# A minibinder for a metal-sulfur cluster assembly factor

The target was a metal-sulfur cluster assembly factor from the Terrabacteria group, possibly a single domain of it: MTEQEAWQALAGVVDPELGIDIVELGLVYRVEVDEHVVSVLMTLTTPGCPLHDVIVDGVERALTREGGQRVEVELTFDPPWDPERIGVAGLRDLGAPGSGG

The starting design was a 79-residue minibinder: SPEELIKLVKEYIQQNISYPAHTVLIKIWIALKAGDDSPESLRRMIRMVEKQMKSEPPENREALKEVKDALEEELRRNQ

Folding the sequences together gives this model.
């Protein structure tokens, strides 16, 4: 898969408590794709997130293709997640000038 | 002010308090950032925080209390 296809697949992975996809939440820091590997660097909203396995498993499933590249997912909290990363298509577009906030 | 309230909620989100209080704070922050700060919305948020406080350990309850007090102050400003 291409990098664009990887970003699109990641946008289908939803945080089940917030109902917002992990790309819109700003949990995905970097995606790198080559012939052999799709590599994702990502975070969670807090280090103690009980949804760790659900979200990581969802990312792995979303990127896995039969006969496709190997999937590598790395979690980091450096930098820690910032709620201001929450998505342009959601909050910022709705919160544009005139919405108050 | 709504801006001060938003900043306070963000500070508590970044202190990484445990679930489920953490999720409640994120939901409140999202609503406030979207401009959902009418008296009715603020009362709803206060009830959410009060309900969550009942099942939280003391340290998380203190954080939620600070947020509740700030929501109540904002509600008084808007009435």
């Amino acid at each position: 898969m291409t990098e664009q296809e990887a970003w699109q697949a990641l946008a289908g992975v939803v945080d089940p408590e917030l109902g917002i996809d992990i790309v819109e939440l700003g949990l995905v820091y970097r995606v790198e794709v080559d012939e052999h590997v799709v590599s994702v660097l990502m975070t969670l909203t807090t280090p103690g997130c009980p949804l760790h396995d659900v979200i990581v498993d969802g990312v792995e499933r979303a990127l896995t293709r039969e006969g496709g590249q190997r999937v590598e997912v790395e979690l980091t909290f450096d930098p820690p997640w910032d709620p201001e990363r929450i998505g342009v298509a959601g909050l910022r577009d709705l919160g544009a000038p005139g919405s108050g906030g | 002010s709504p801006e001060e309230l938003i900043k306070l909620v963000k500070e508590y989100i970044q202190q990484n308090i445990s679930y489920p209080a953490h999720t409640v704070l994120i939901k409140i922050w999202i609503a406030l950032k979207a401009g959902d700060d009418s008296p009715e919305s603020l009362r709803r948020m206060i009830r959410m925080v009060e309900k969550q406080m009942k099942s939280e350990p003391p340290e998380n309850r203190e954080a939620l209390k600070e947020v509740k007090d700030a929501l109540e102050e904002e509600l008084r400003r808007n009435q």

The site on the target consisted mostly of loops. One contributed Asp15, Glu17, Leu18 and Ile20, and another Thr45, Thr46, Pro47, Cys49, Pro50 and Leu51. A third stretch ran from Trp81 and Asp82 through the helical Pro83 and Glu84 to Ile86. The binder faced this surface with helix 1, helix 2 and the loop between them.

All structures here were generated by a model, and all effects on binding were predicted from them, with nothing measured. Each variant was built from and compared with the parent, the best design up to that point. Edits always refer to the binder.

## The Thr45 loop and Leu18

H22R+I30V underperformed the starting design in silico. In helix 2, His22 had hydrogen-bonded to the target's Thr45 and rested against Thr45 and Thr46. Arginine bonded to the Thr45 backbone but kept close packing only with Thr46. Further along the helix, Ile30 had leaned on the target's Ile86, which the shorter valine only grazed. Either change could have loosened the fit.

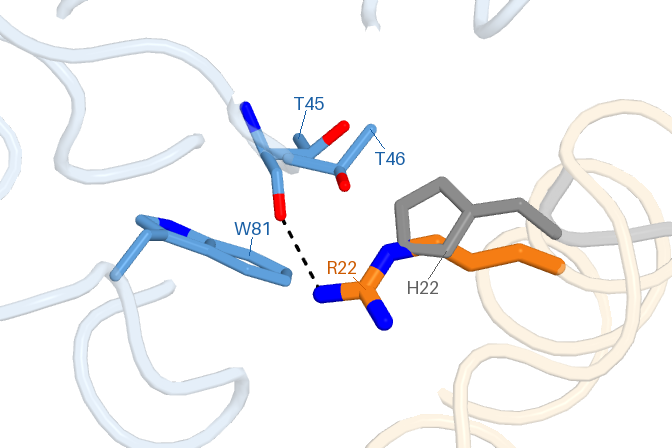
H22R near the target's Thr45, Thr46 and Trp81, with the old side chain gray, the new one orange and target residues blue. Here and below, any dashes link polar atoms that lie close in one sampled model; a bond that most other predictions lack is treated as absent in the text.

Y19L+K27A was a poorer predicted binder. From the connecting loop, the binder's Tyr19 had spread over the target's Thr46, Cys49, Pro50 and Leu51, whereas leucine reached only Pro50. Alanine in helix 2 also gave up Lys27's contact with the target's Leu18. Both edits probably left less nonpolar surface buried.

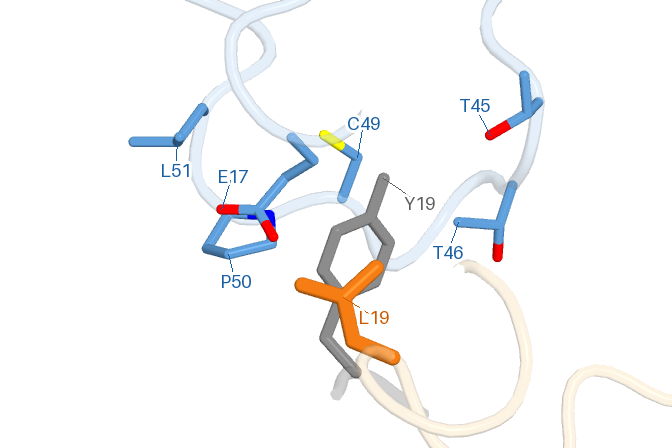
Y19L beside the target's Thr46, Cys49, Pro50 and Leu51.

## Helix 1 and its neighbours

K10R+D37G outperformed the parent in silico and replaced it. In helix 1, Lys10 had formed salt bridges with the target's Asp82 and Glu84. Arginine kept the Asp82 bridge and a contact with Pro83 but let go of Glu84. Its flat guanidinium group may suit the Asp82 carboxylate, although the contacts showed no obvious gain. Loop position 37 stayed clear of the target, and its share of the effect was unknown.

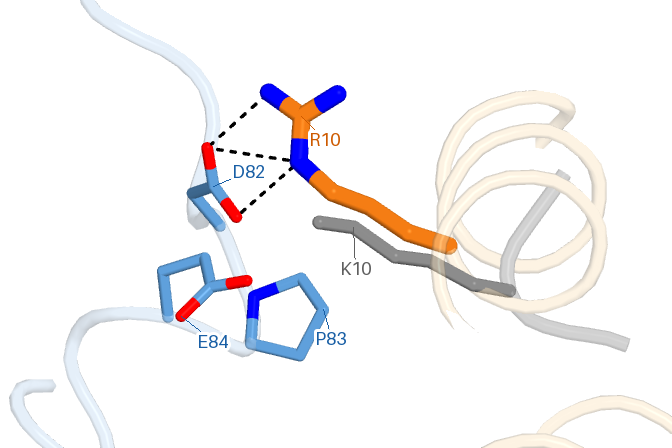
K10R with the target's Asp82, Pro83 and Glu84.

I13V+T23D was expected to hurt binding. Valine in helix 1 preserved Ile13's contacts with the target's Trp81 and Pro83. In helix 2, aspartate still touched the target's Leu18, as Thr23 had, but brought a negative charge close to its Glu17. Repulsion was a plausible cause, though the smaller valine may also have contributed.

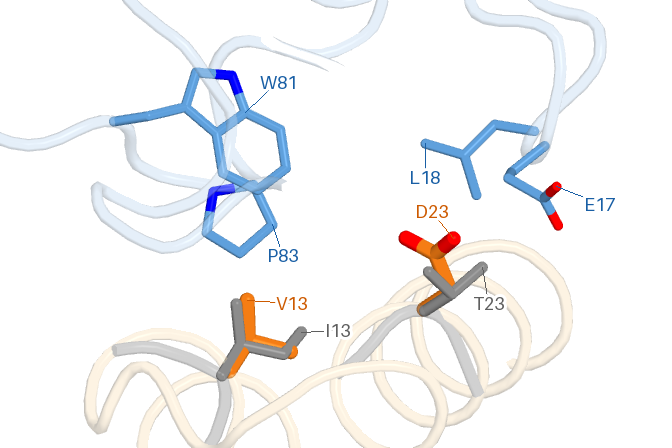
I13V+T23D with the target's Glu17, Leu18, Trp81 and Pro83.

## Helix 2 and the connecting loop

Y19I+W29N underperformed by a wide margin in silico, and the model could not place the binder reliably. Two aromatic side chains had gone at once: Tyr19 from the target's Thr46 loop, and Trp29, in helix 2, from its Pro83 and Glu84. Broad rings often sit well on proline, and the smaller replacements presumably could not cover these surfaces.

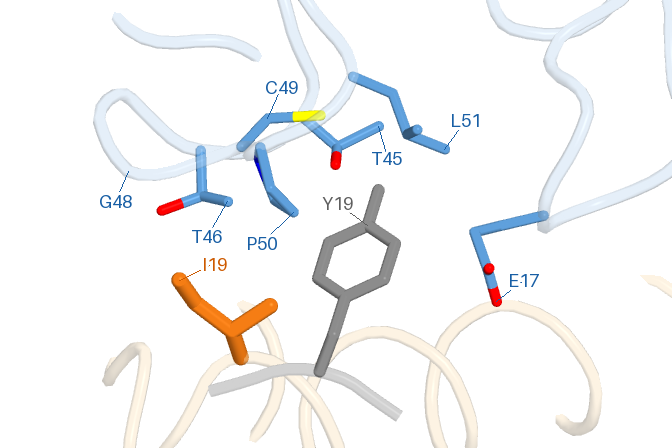
Y19I near the target's Thr46, Cys49, Pro50 and Leu51.

I26T+K27I was a much poorer predicted binder. Midway along helix 2, Ile26 had nestled among the target's Leu18, Thr45 and Trp81, joining all three parts of the site. The smaller, more polar threonine retained only Leu18, and isoleucine at 27 merely brushed that residue. Thinner packing at the centre was the likely cost.

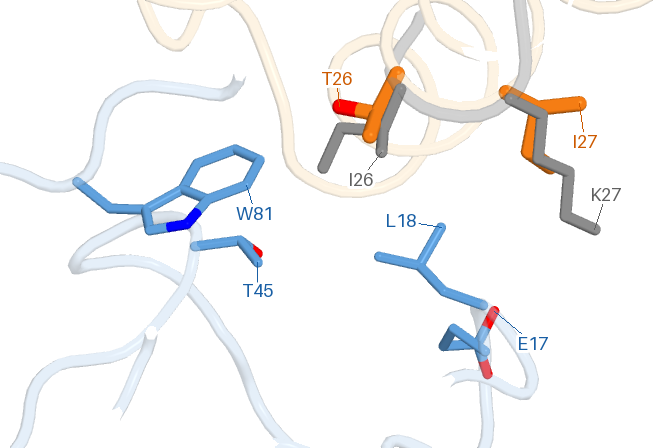
I26T+K27I with the target's Glu17, Leu18, Thr45 and Trp81.

I26Y+K33M was expected to hurt badly, and no dependable binding arrangement emerged. Tyrosine may have been too bulky for the space Ile26 had filled. Methionine, being uncharged, could not reproduce the salt bridge between Lys33 in helix 2 and the target's Glu84.

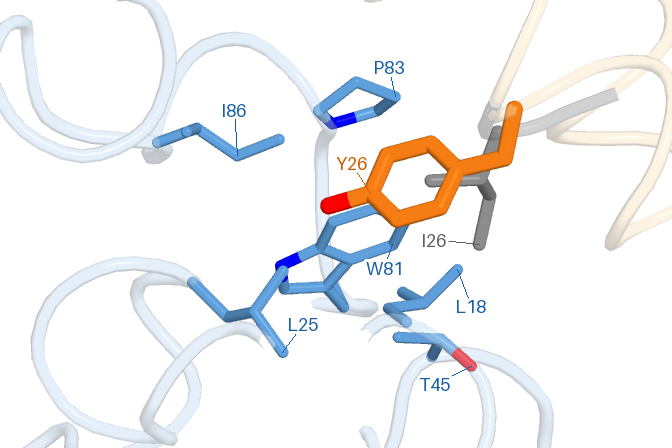
I26Y near the target's Leu18, Thr45 and Trp81.

With H22F+R44S, the design underperformed heavily in silico. Phenylalanine lay against the target's Thr45, Thr46 and Trp81, but its ring could not make His22's hydrogen bonds to the Thr45 side chain and backbone. The binder's Asn16, Tyr19 and Ile26 each lost a contact too. Position 44, in helix 3, did not engage the target, so the missing hydrogen bonds were the more direct explanation.

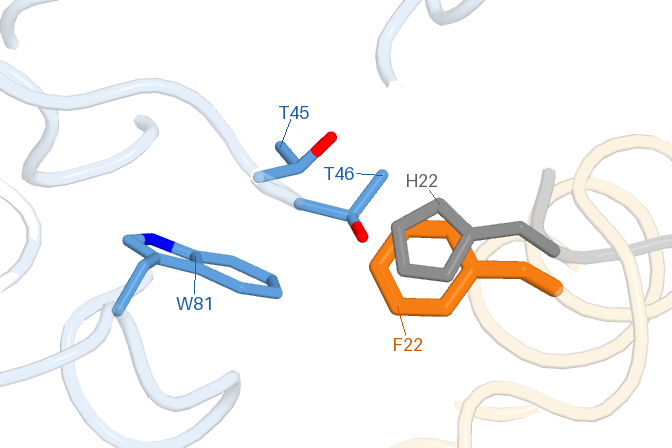
H22F with the target's Thr45, Thr46 and Trp81.

I26A+I28V was a far poorer predicted binder. Of Ile26's three target partners, alanine reached only Trp81, while position 28 in the same helix had no lasting contact before or after. New hydrogen bonds appeared elsewhere, but the binder's Asn16 came away from the target's Thr46. The interface seemed to have shifted around an underfilled centre.

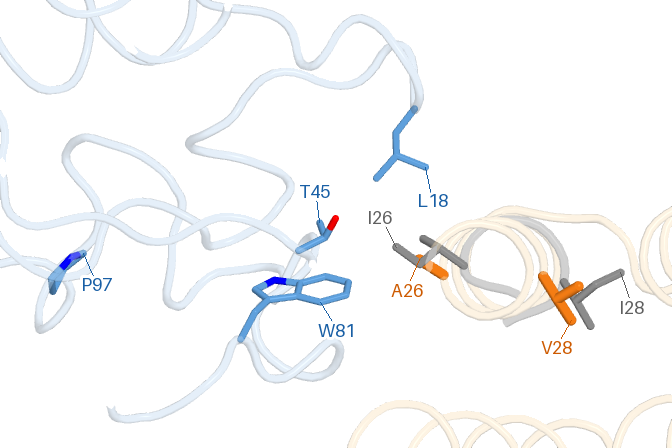
I26A+I28V, shown with the target's Leu18, Thr45 and Trp81.

## The acidic patch and Thr46

R10E+Q14L underperformed in silico. Glutamate replaced Arg10's salt bridge with a negative charge close to the target's Asp82 and Glu84. One turn along helix 1, Gln14 had only skimmed the target's Trp81 and Asp82, and leucine settled against Asp82 and Pro83. The charge reversal probably outweighed anything that packing offered.

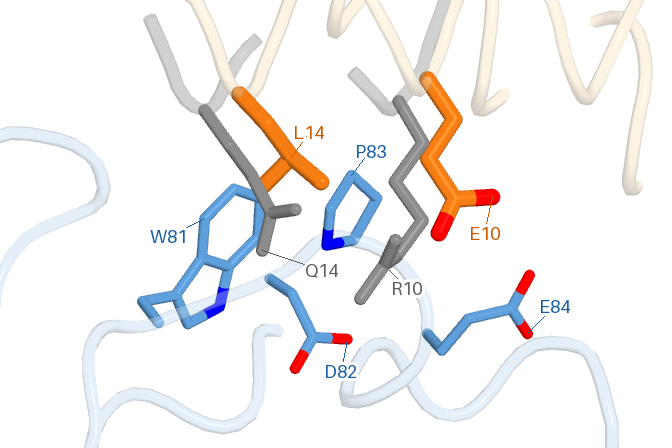
R10E+Q14L with the target's Trp81, Asp82, Pro83 and Glu84.

N16D+A31T performed about as well as the parent in silico and was not kept. In the connecting loop, aspartate preserved Asn16's hydrogen bond and packing with the target's Thr46, though it lost Pro47. Both side chains can accept a hydrogen bond, which may explain the tolerance. Position 31 in helix 2 remained out of contact.

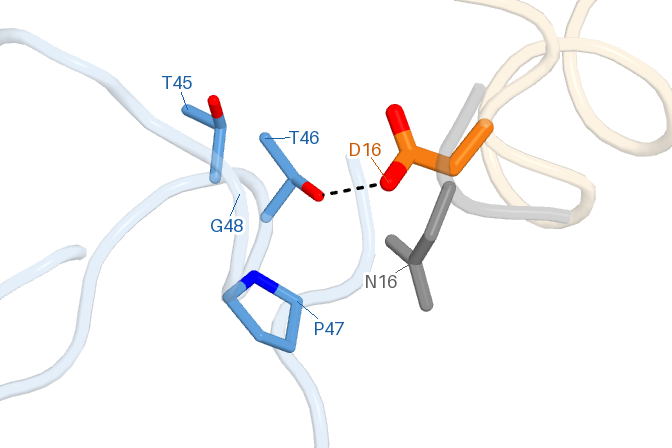
N16D beside the target's Thr45, Thr46 and Pro47.

Q14L+S41G was a better predicted binder and became the parent. This time Leu14 accompanied Arg10, and it lightly touched the target's Trp81, Asp82 and Pro83. The binder's Tyr19 also gained a hydrogen bond to the target's Thr45. The result supported charge reversal as the problem in R10E+Q14L. However, leucine's contacts were faint, and an indirect effect of Gly41, away from the target in helix 3, could not be excluded.

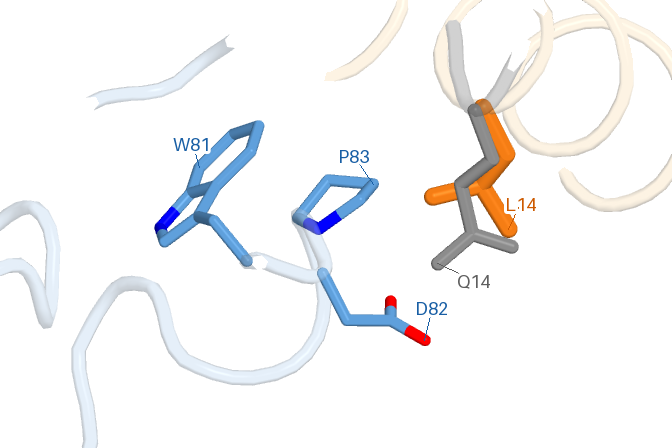
Q14L with the target's Trp81, Asp82 and Pro83.

R10Y+K33Q was expected to hurt. Tyrosine rested on the target's Pro83 and Glu84 but lacked Arg10's salt bridge to Asp82. Glutamine lost Lys33's bridge to Glu84 and found no other partner. With both positive charges gone, packing alone apparently served this acidic patch less well.

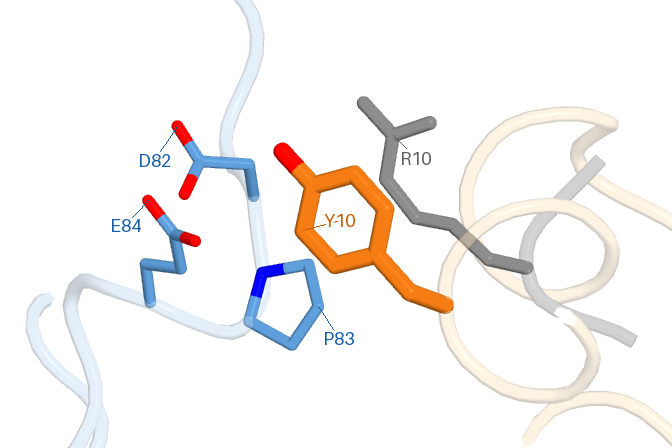
R10Y with the target's Asp82, Pro83 and Glu84.

## The surface around Trp81

I13Y+K27R fell far short of the parent in silico. Tyrosine kept Ile13's contact with the target's Pro83, touched Trp81 and hydrogen-bonded to the Thr45 backbone. Arginine traded Lys27's packing against the target's Leu18 for a bond to the Glu17 backbone. Meanwhile, the binder's Asn16 and Tyr19 lost their hydrogen bonds to the target's Thr46 and Thr45, suggesting that the larger side chains had disturbed the connecting loop's fit.

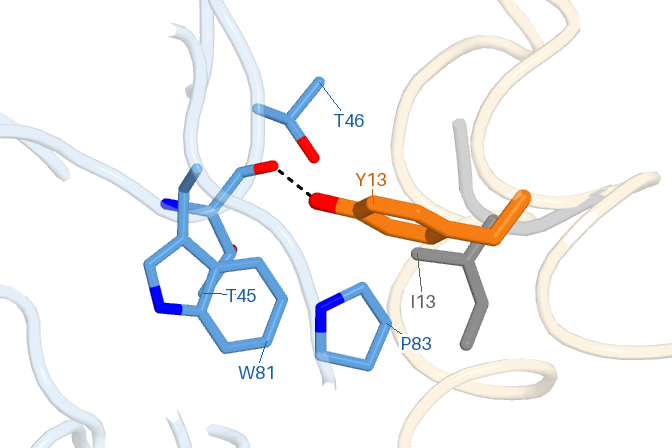
I13Y among the target's Thr45, Thr46, Trp81 and Pro83.

L14S+I26M was a markedly poorer predicted binder. Serine gave up Leu14's light contacts. Methionine reached the target's Leu18 and Trp81 but missed Thr45, and the binder's Asn16 and Tyr19 also lost contacts. Although nonpolar, a flexible, unbranched chain may have filled the centre less well than isoleucine.

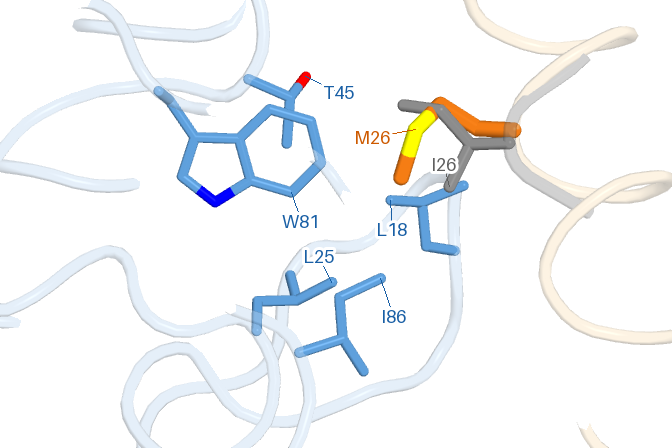
I26M with the target's Leu18, Thr45 and Trp81.

T23Y+I26Y was expected to hurt severely, and the model found no convincing placement for the binder. Thr23 had fitted against the target's Glu17 and Leu18, one helical turn from Ile26. Two large rings probably crowded this area, consistent with the earlier variant carrying Tyr26.

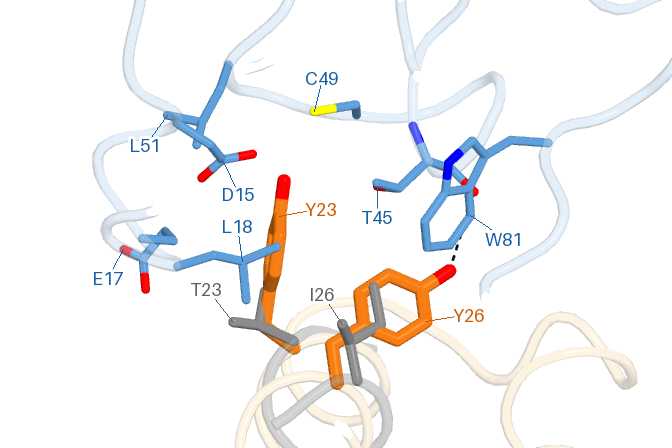
T23Y+I26Y near the target's Glu17, Leu18, Thr45 and Trp81.

I13L+I30L underperformed substantially in silico. Leu13 still met the target's Pro83, and Leu30 added the target's Ile20 to the existing Ile86 contact. Elsewhere, the binder's Asn16 lost packing with the target's Thr46, and Tyr19 with Leu51. These modest changes did not explain so large a drop, though leucine's different branching may have mattered.

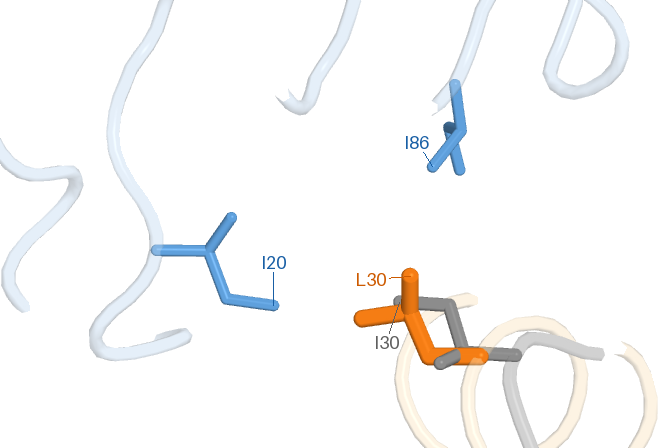
I30L with the target's Ile20 and Ile86.

R10H+L14D was a poorer predicted binder. Histidine, usually uncharged, kept contact with the target's Pro83 but offered Asp82 a hydrogen bond in place of a salt bridge. Aspartate lost Leu14's light contacts, and the binder's Tyr19 lost its bond to the target's Thr45. A less positive helix 1 presumably suited the acidic patch less well.

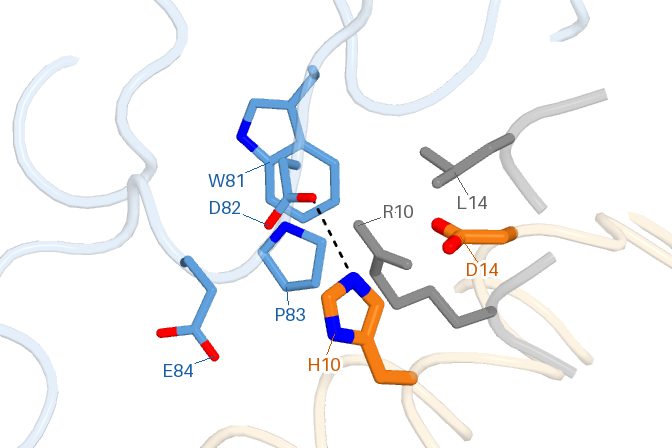
R10H+L14D with the target's Trp81, Asp82, Pro83 and Glu84.

## The interface as a whole

The best design carried K10R+Q14L+D37G+S41G, outperformed the start in silico and had a confidently modelled interface: SPEELIKLVREYILQNISYPAHTVLIKIWIALKAGDGSPEGLRRMIRMVEKQMKSEPPENREALKEVKDALEEELRRNQ

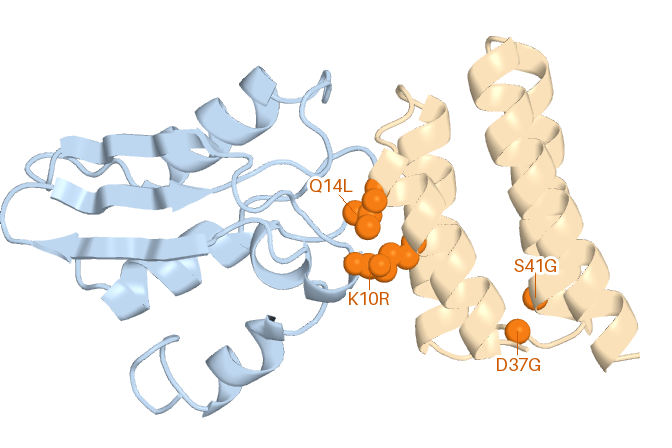
The whole final complex, with the target pale blue, the binder pale orange and side chains that differ from the start as orange spheres.

Because edits came in pairs, the preferences at single positions remained inferences. At the centre, the predictions favored a branched, nonpolar Ile26 against the target's Leu18, Thr45 and Trp81. Every variant that replaced it, with a smaller, larger or more flexible residue, was a much poorer predicted binder. Ile13 and Ile30 were also best left in place, as were the compact Thr23 and the long Lys27 beside the target's Leu18.

Along the target's Thr45 loop, the predictions favored hydrogen bonding from His22, an acceptor such as asparagine or aspartate at binder position 16, and the broad ring of Tyr19. At the target's Asp82, Pro83 and Glu84, they favored positive charges from Arg10 and Lys33, aromatic cover from Trp29 and, more tentatively, Leu14 at the edge.

The changes to avoid, on these predictions, were acidic side chains at binder positions 10, 14 and 23, added bulk at 13, 23 and 26, and loss of the aromatic rings, the salt bridges or His22's hydrogen bonds.